Tuning a minibinder against a bacterial phospholipase A

The target was a phospholipase A from Thiolapillus sp., possibly a single domain of the protein. Its site comprised an exposed strand near the C-terminus, neighboring strands and nearby loops. All structures and judgments of binding here came from computation, and none was measured.

Target sequence: MRFYNDFEFLGMRNVLNDIGIVHQSNGRSGSLSRSWNRVYARFVFESGNLAFAVQPWYRIRENKKNDDNPDIEDYLGNFEFQGAYRWGAHEFGLMFRNNLDFDVNRGAAQLDWSFPIHGRLRGYVQWFNGYGESLIDYNENVNSFGVGVKLTDWL

The starting 68-residue binder: QTQTIAIRITFYDDDGDDDDVDEIVLLVRITTFPFGRVEYIFLIKFRRRKKLPPGVPKLGIFIEIDVQ

This is the structural model for those sequences.
Amino acid sequence: MRFYNDFEFLGMRNVLNDIGIVHQSNGRSGSLSRSWNRVYARFVFESGNLAFAVQPWYRIRENKKNDDNPDIEDYLGNFEFQGAYRWGAHEFGLMFRNNLDFDVNRGAAQLDWSFPIHGRLRGYVQWFNGYGESLIDYNENVNSFGVGVKLTDWL
Amino acid sequence: QTQTIAIRITFYDDDGDDDDVDEIVLLVRITTFPFGRVEYIFLIKFRRRKKLPPGVPKLGIFIEIDVQ
């Protein structure tokens, strides 16, 4: 469910709000199976060339016998911050998660950069550090650097 | 809606230390947006981690395909 408004606060404008349910799984079996369900809200703000989103969620838990990953919130937390910045033809992104557990703190950050190459083709660079780069690795701290291309098209 | 296809190549070096596990991931991500807009990302990732991934044997080199 989405709704739009034009409400300003501290020079930032809330432009989109979304509420939904998401199911995520990796399709693996046995000890490799991972899945979870969440009710989420997403609040999007913009100011000039900046856009932010805050996406909190509440996990819908399964019974212990059917729970593939009972500790997933200890690694992924209960929210994600998303930032975007446009500078000329350059686009930058930030993702941030933190479990807000100040005894055993865990989190993740991702930085993205894209720039035009030719036509609709953009160069793309990504850096990720932390937990939950993929569902199978929700509980593993990784450091990942990627290079590639991004292409936008219309069906 | 987002779909990801990845080929993961894991390099394991068990020289007796608590050493890093290195991986190369070839990834295609397809994201569909409203009004027919589609975004494709083709990415080569270089990953470092502390533990062998679940289900990956201690073989030096292991290759797998992942679809989400």

Binder strand 3 initially paired with target residues 143 to 155 through backbone hydrogen bonds, while strand 4 formed salt bridges with target R28. Each variant was made from the running best and compared with it. Mutations always refer to the binder.

K45H + D66T weakened the modelled interaction. On strand 3, residue 45 traded a salt bridge with target E133 for hydrogen bonds to target Q126 and S144. On strand 4, threonine lost the aspartate's bridge to target R28. Binder R47 also lost its bridge to target D137, so the cost could not be assigned to one site. The starting design stayed in place.

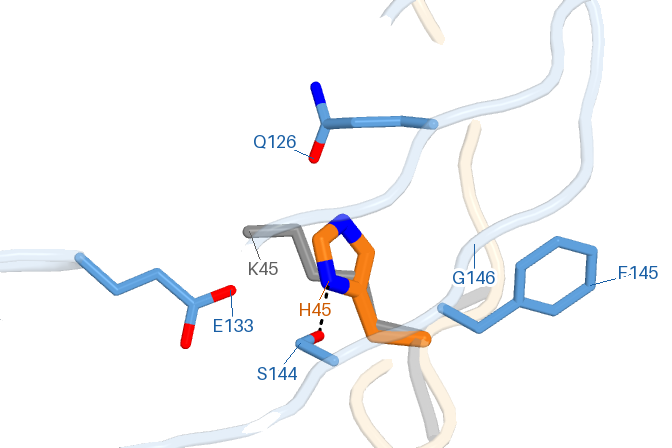
K45H with target Q126, E133 and S144 to G146; close-ups show old side chains in gray, new ones in orange and target residues in blue. Each close-up shows one of several predicted models, with close polar atoms joined by dashes; the text follows the consensus of the predictions, so the two can differ.

With F35D + G55N, predicted binding was stronger. Both positions lay in loops. D35 packed against target W154, which the phenylalanine had only grazed, while residue 55 shifted its faint contact from target L32 to S31. Binder R8, F62 and E64 gained packing on target S134, R28 and I136, respectively, although R49, K50 and K51 lost polar contacts. The benefit may have come from this wider resettling. The variant became the running best.

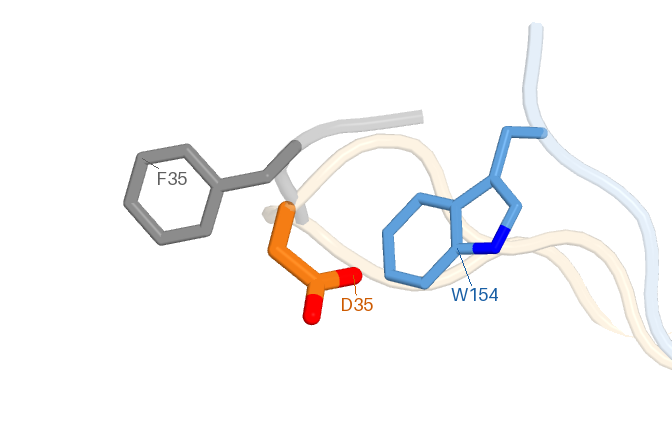
F35D beside target W154.

P34E + I44V left predicted binding about the same. The loop glutamate formed a salt bridge with target R2, and valine, another branched residue suited to strands, kept the backbone pairing with target V147. Binder R8 and E64 lost their recent packing, perhaps offsetting the new bridge. The pair was not kept.

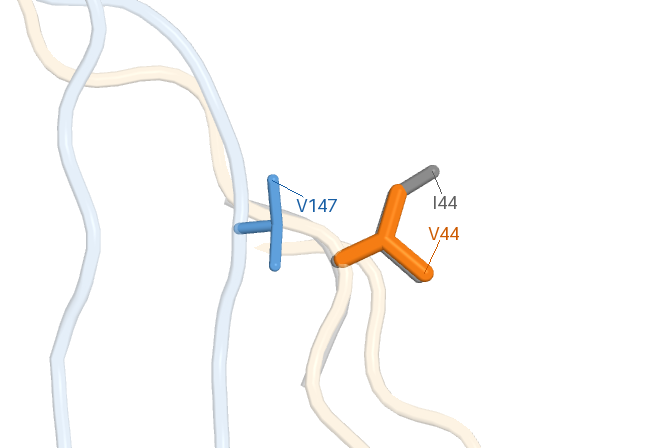
I44V beside target V147.

F46L + I63Q was predicted to be harmless, but was not adopted. Leucine preserved strand 3's backbone pairing with target F145, which needed no aromatic ring. On strand 4, residue 63 lost a backbone hydrogen bond to target R28 and only brushed target S25 and N26, at little apparent net cost.

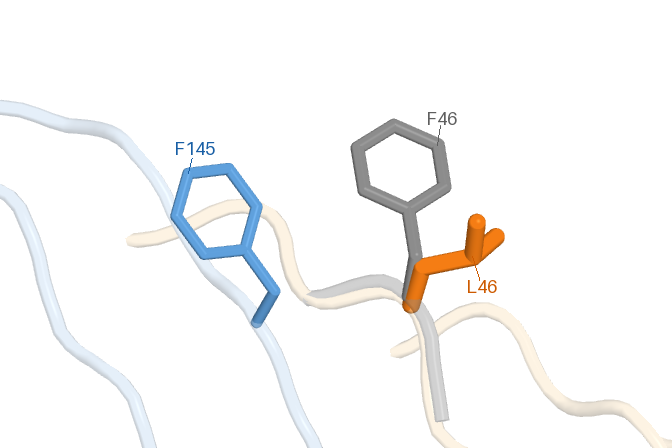
F46L beside target F145.

F46Y + V67Y made little difference to the modelled interaction. Tyrosine also maintained the pairing with target F145, suggesting some freedom at position 46. Y67 lost valine's backbone pairing with target S25, so that link near the end of strand 4 seemed dispensable here. The running best was unchanged.

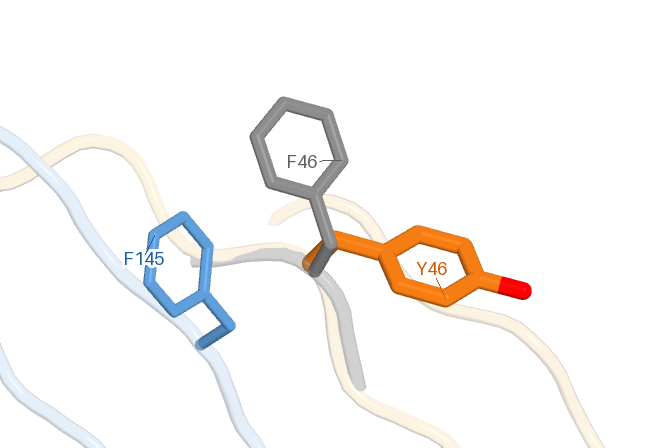
F46Y beside target F145.

R48S + Q68H was computed to be unfavorable and was dropped. Serine retained the backbone pairing with target N143, but the terminal histidine lost glutamine's packing on target V22 and Q24 and merely grazed target R2. Binder R8, E64 and V67 also lost contacts. Similar losses had been tolerated with P34E + I44V, so they were an incomplete explanation.

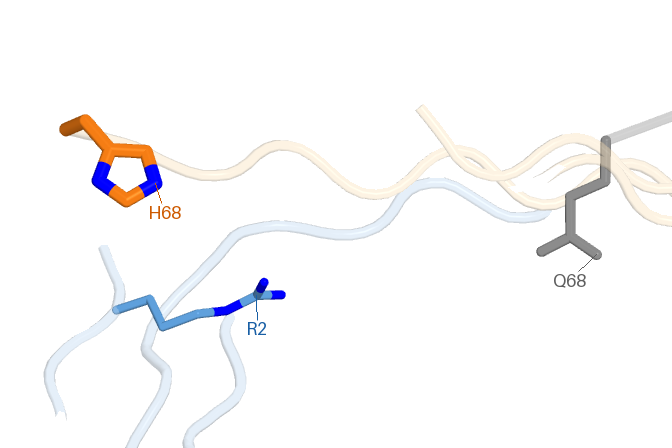
Q68H near target R2, with the old binder laid onto the new pose.

Predicted binding was weaker with E39L + Y40E, which was discarded. In strand 3, leucine still lay against target K150 but could not form glutamate's salt bridge. E40 kept its backbone pairing with target L151, yet brought a charge beside that hydrophobic residue. Either the lost bridge or the poorly matched charge could have contributed.

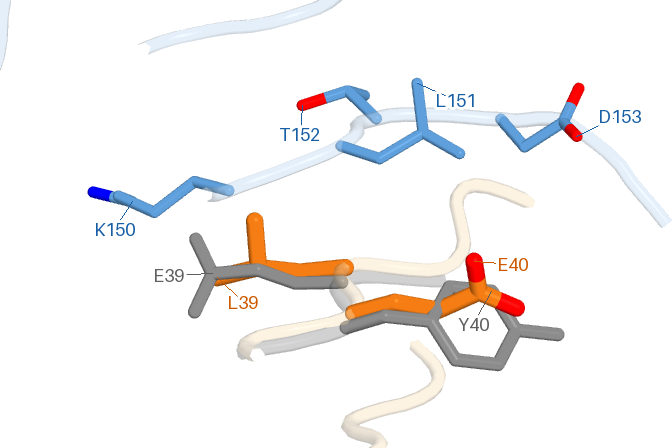
E39L + Y40E along target K150 to D153.

I41T + F46M + Q68F weakened the modelled interaction and was set aside. Threonine still touched target Y124 and K150, but offered less nonpolar surface to the ring and the lysine's hydrocarbon chain. Methionine kept the pairing with target F145, while F68 lost most of the terminal packing. Poorer burial at 41 was a plausible cause, though it was not isolated.

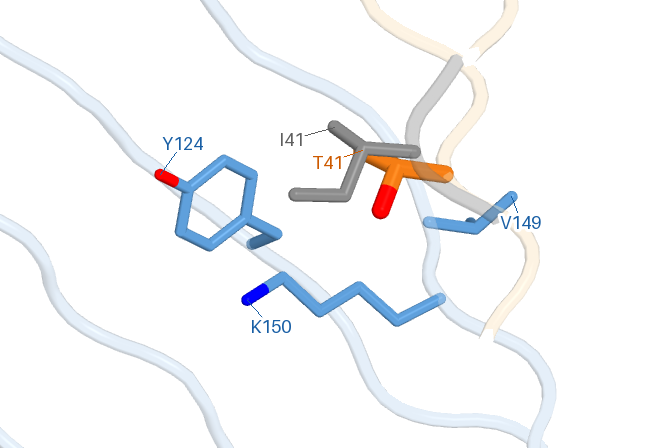
I41T with target Y124, V149 and K150.

E39M + R49E was predicted to be harmful and was not retained. Like leucine, methionine packed on target K150 without a salt bridge. Residue 49 still contacted target V142 but now placed a negative charge near target D137. Both changes plausibly worsened the charge match, and this second setback involving position 39 supported keeping its glutamate.

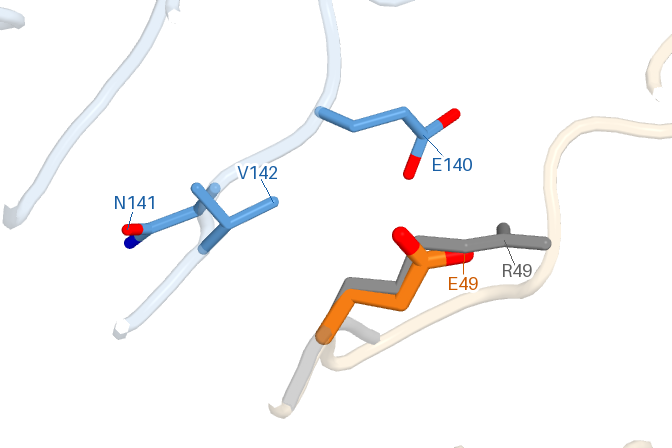
R49E beside target E140, N141 and V142.

After K45S + L52F + Q68V, predicted binding was essentially unchanged. Serine gave up lysine's hydrogen bond to target Q126 and bridge to E133, the loop phenylalanine lost packing on target E140, and V68 made no lasting contact. Binder L43 gained packing on target G146. The variant was not kept, but suggested that K45, L52 and Q68 were not essential.

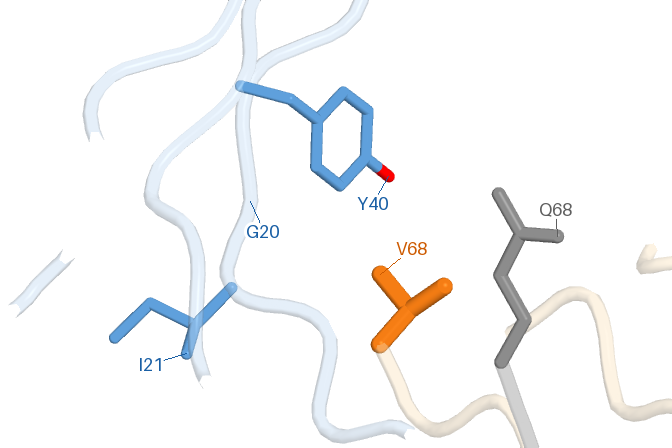
Q68V with target G20, I21 and Y40, the old binder laid onto the new pose.

For R48A + K50M, the modelled interaction was weaker, and the running best stood. Alanine kept the backbone pairing with target N143, and residue 50 only skimmed target N141 before and after. Binder R8 and V67 lost contacts, but nothing local explained the result. Removing two positive charges near the target's acidic loop may have mattered.

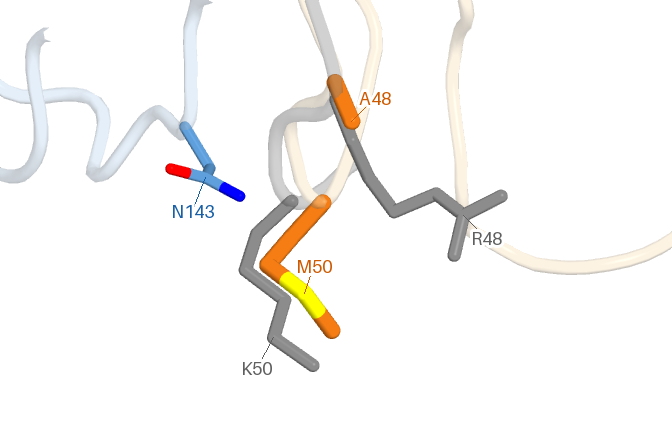
R48A + K50M with target N143.

T32I + K45E strengthened predicted binding. On strand 2, isoleucine made slight contact with target L155, where threonine had made no steady contact. E45 kept the hydrogen bond to target Q126 but replaced the bridge to E133 with a like-charge approach. These contacts did not explain the gain, and neither mutation could be credited alone, but position 45 evidently did not require a positive charge. This became the running best.

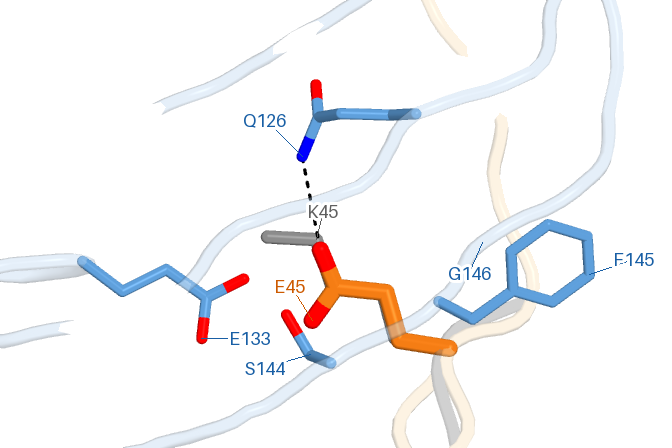
K45E with target Q126, E133 and S144 to G146.

T10I + F42R was computed to be unfavorable and was left behind. Residue 10, on strand 1, had no steady target contact in either form. R42 preserved the backbone pairing with target V149, but put a charge where an aromatic ring had neighbored that valine, probably a poorer match. Binder F62 also lost its packing on target R28.

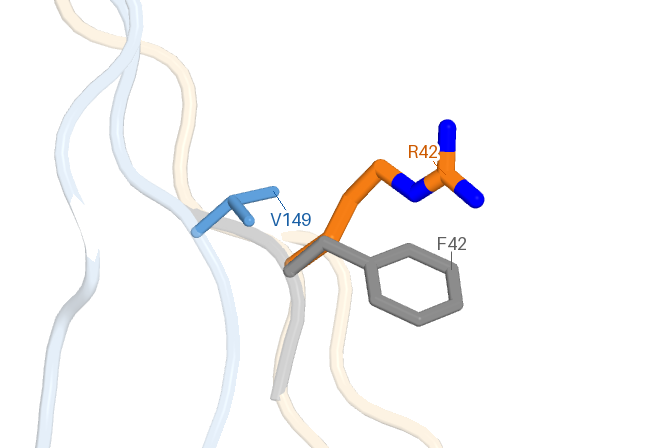
F42R beside target V149.

The modelled interaction weakened with F42M + R47E, so neither mutation was kept. Methionine retained the pairing with target V149 and packed against it. At 47, arginine's salt bridges to target E133 and D137 gave way to a glutamate close to both acids. Repulsion was the likeliest explanation, although the loss of phenylalanine could also have counted.

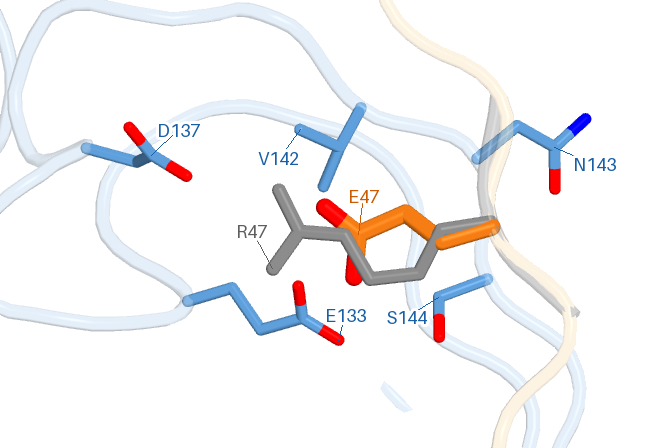
R47E with target E133, D137 and V142 to S144.

A6T + K58S + L59E was computed to be favorable. Position 6 on strand 1 and loop position 59 had no steady target contact before or after. S58 lost lysine's bridge to target D137 and its hydrogen bond to the backbone of I136. Binder E64, however, gained hydrogen bonds to target N26 and that same I136 backbone, so the benefit may have been indirect. All three mutations entered the running best.

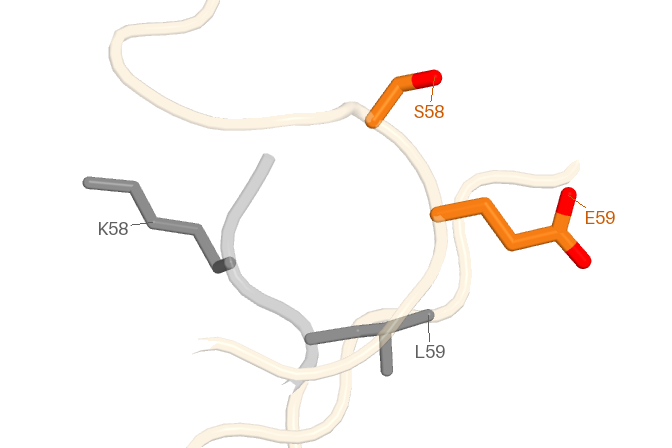
K58S + L59E with the old binder laid onto the new pose and no target residue close enough to draw.

G36I + R48W + D66S gave weaker predicted binding and was dropped. Residues 36 and 48 kept their backbone pairings with target L155 and N143. S66 exchanged aspartate's hydrogen bond and packing with target Q24 for a bond to the S25 backbone. Binder P34 and D35 lost their packing on target R2 and W154, possibly because replacing the flexible glycine disturbed the adjacent loop.

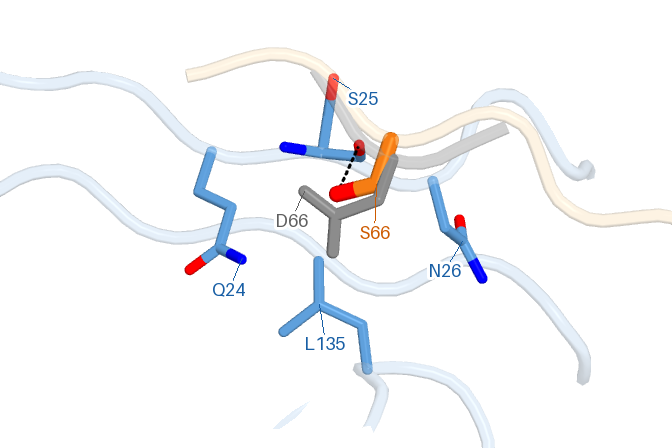
D66S with target Q24, S25, N26 and L135.

The best design overall carried A6T + T32I + F35D + K45E + G55N + K58S + L59E. Its predicted binding was far stronger than the start's, and its interface was modelled with confidence.

Final sequence: QTQTITIRITFYDDDGDDDDVDEIVLLVRITIFPDGRVEYIFLIEFRRRKKLPPNVPSEGIFIEIDVQ

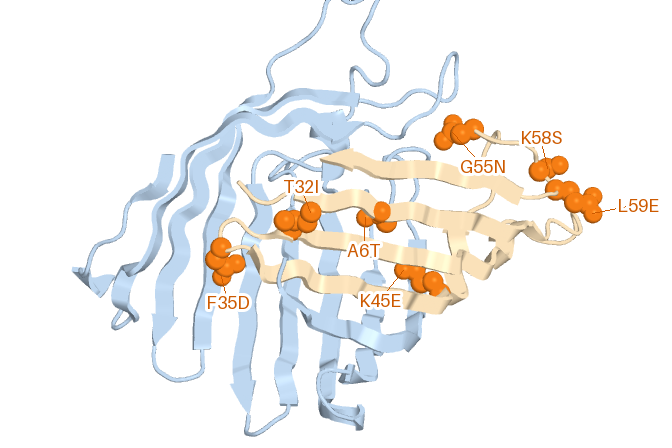
The final complex, with the target pale blue, the binder pale orange and side chains that differ from the start as orange spheres.

Overall, the predictions favored a binder strand running from residue 36 to 48, paired backbone to backbone with target L155 through N143. Along it, they favored aromatic Y40 and F42 beside target L151 and V149, hydrophobic I41 and L43 against target Y124, and acidic E39 opposite target K150. Arginine suited position 47, between target E133 and D137, and position 49, near D137. Positions 44 and 46 accepted some similar side chains, while 45 accommodated serine or glutamate. Strand 4 supplied a second contact surface, with F62 packing on target R28, L32 and I136, and polar E64 and D66 bonding to target N26 and Q24. In the loops, D35 lay against target W154, and N55 bonded to target I136 and D137.

The predictions argued against acids at 47 or 49, charges at 40 or 42, a smaller polar residue at 41, and losing the acid at 39. Every variant replacing R48 or D66 also had weaker predicted binding. Because mutations always came in groups, these preferences remained inferences, firmest where repeated outcomes and local chemistry agreed.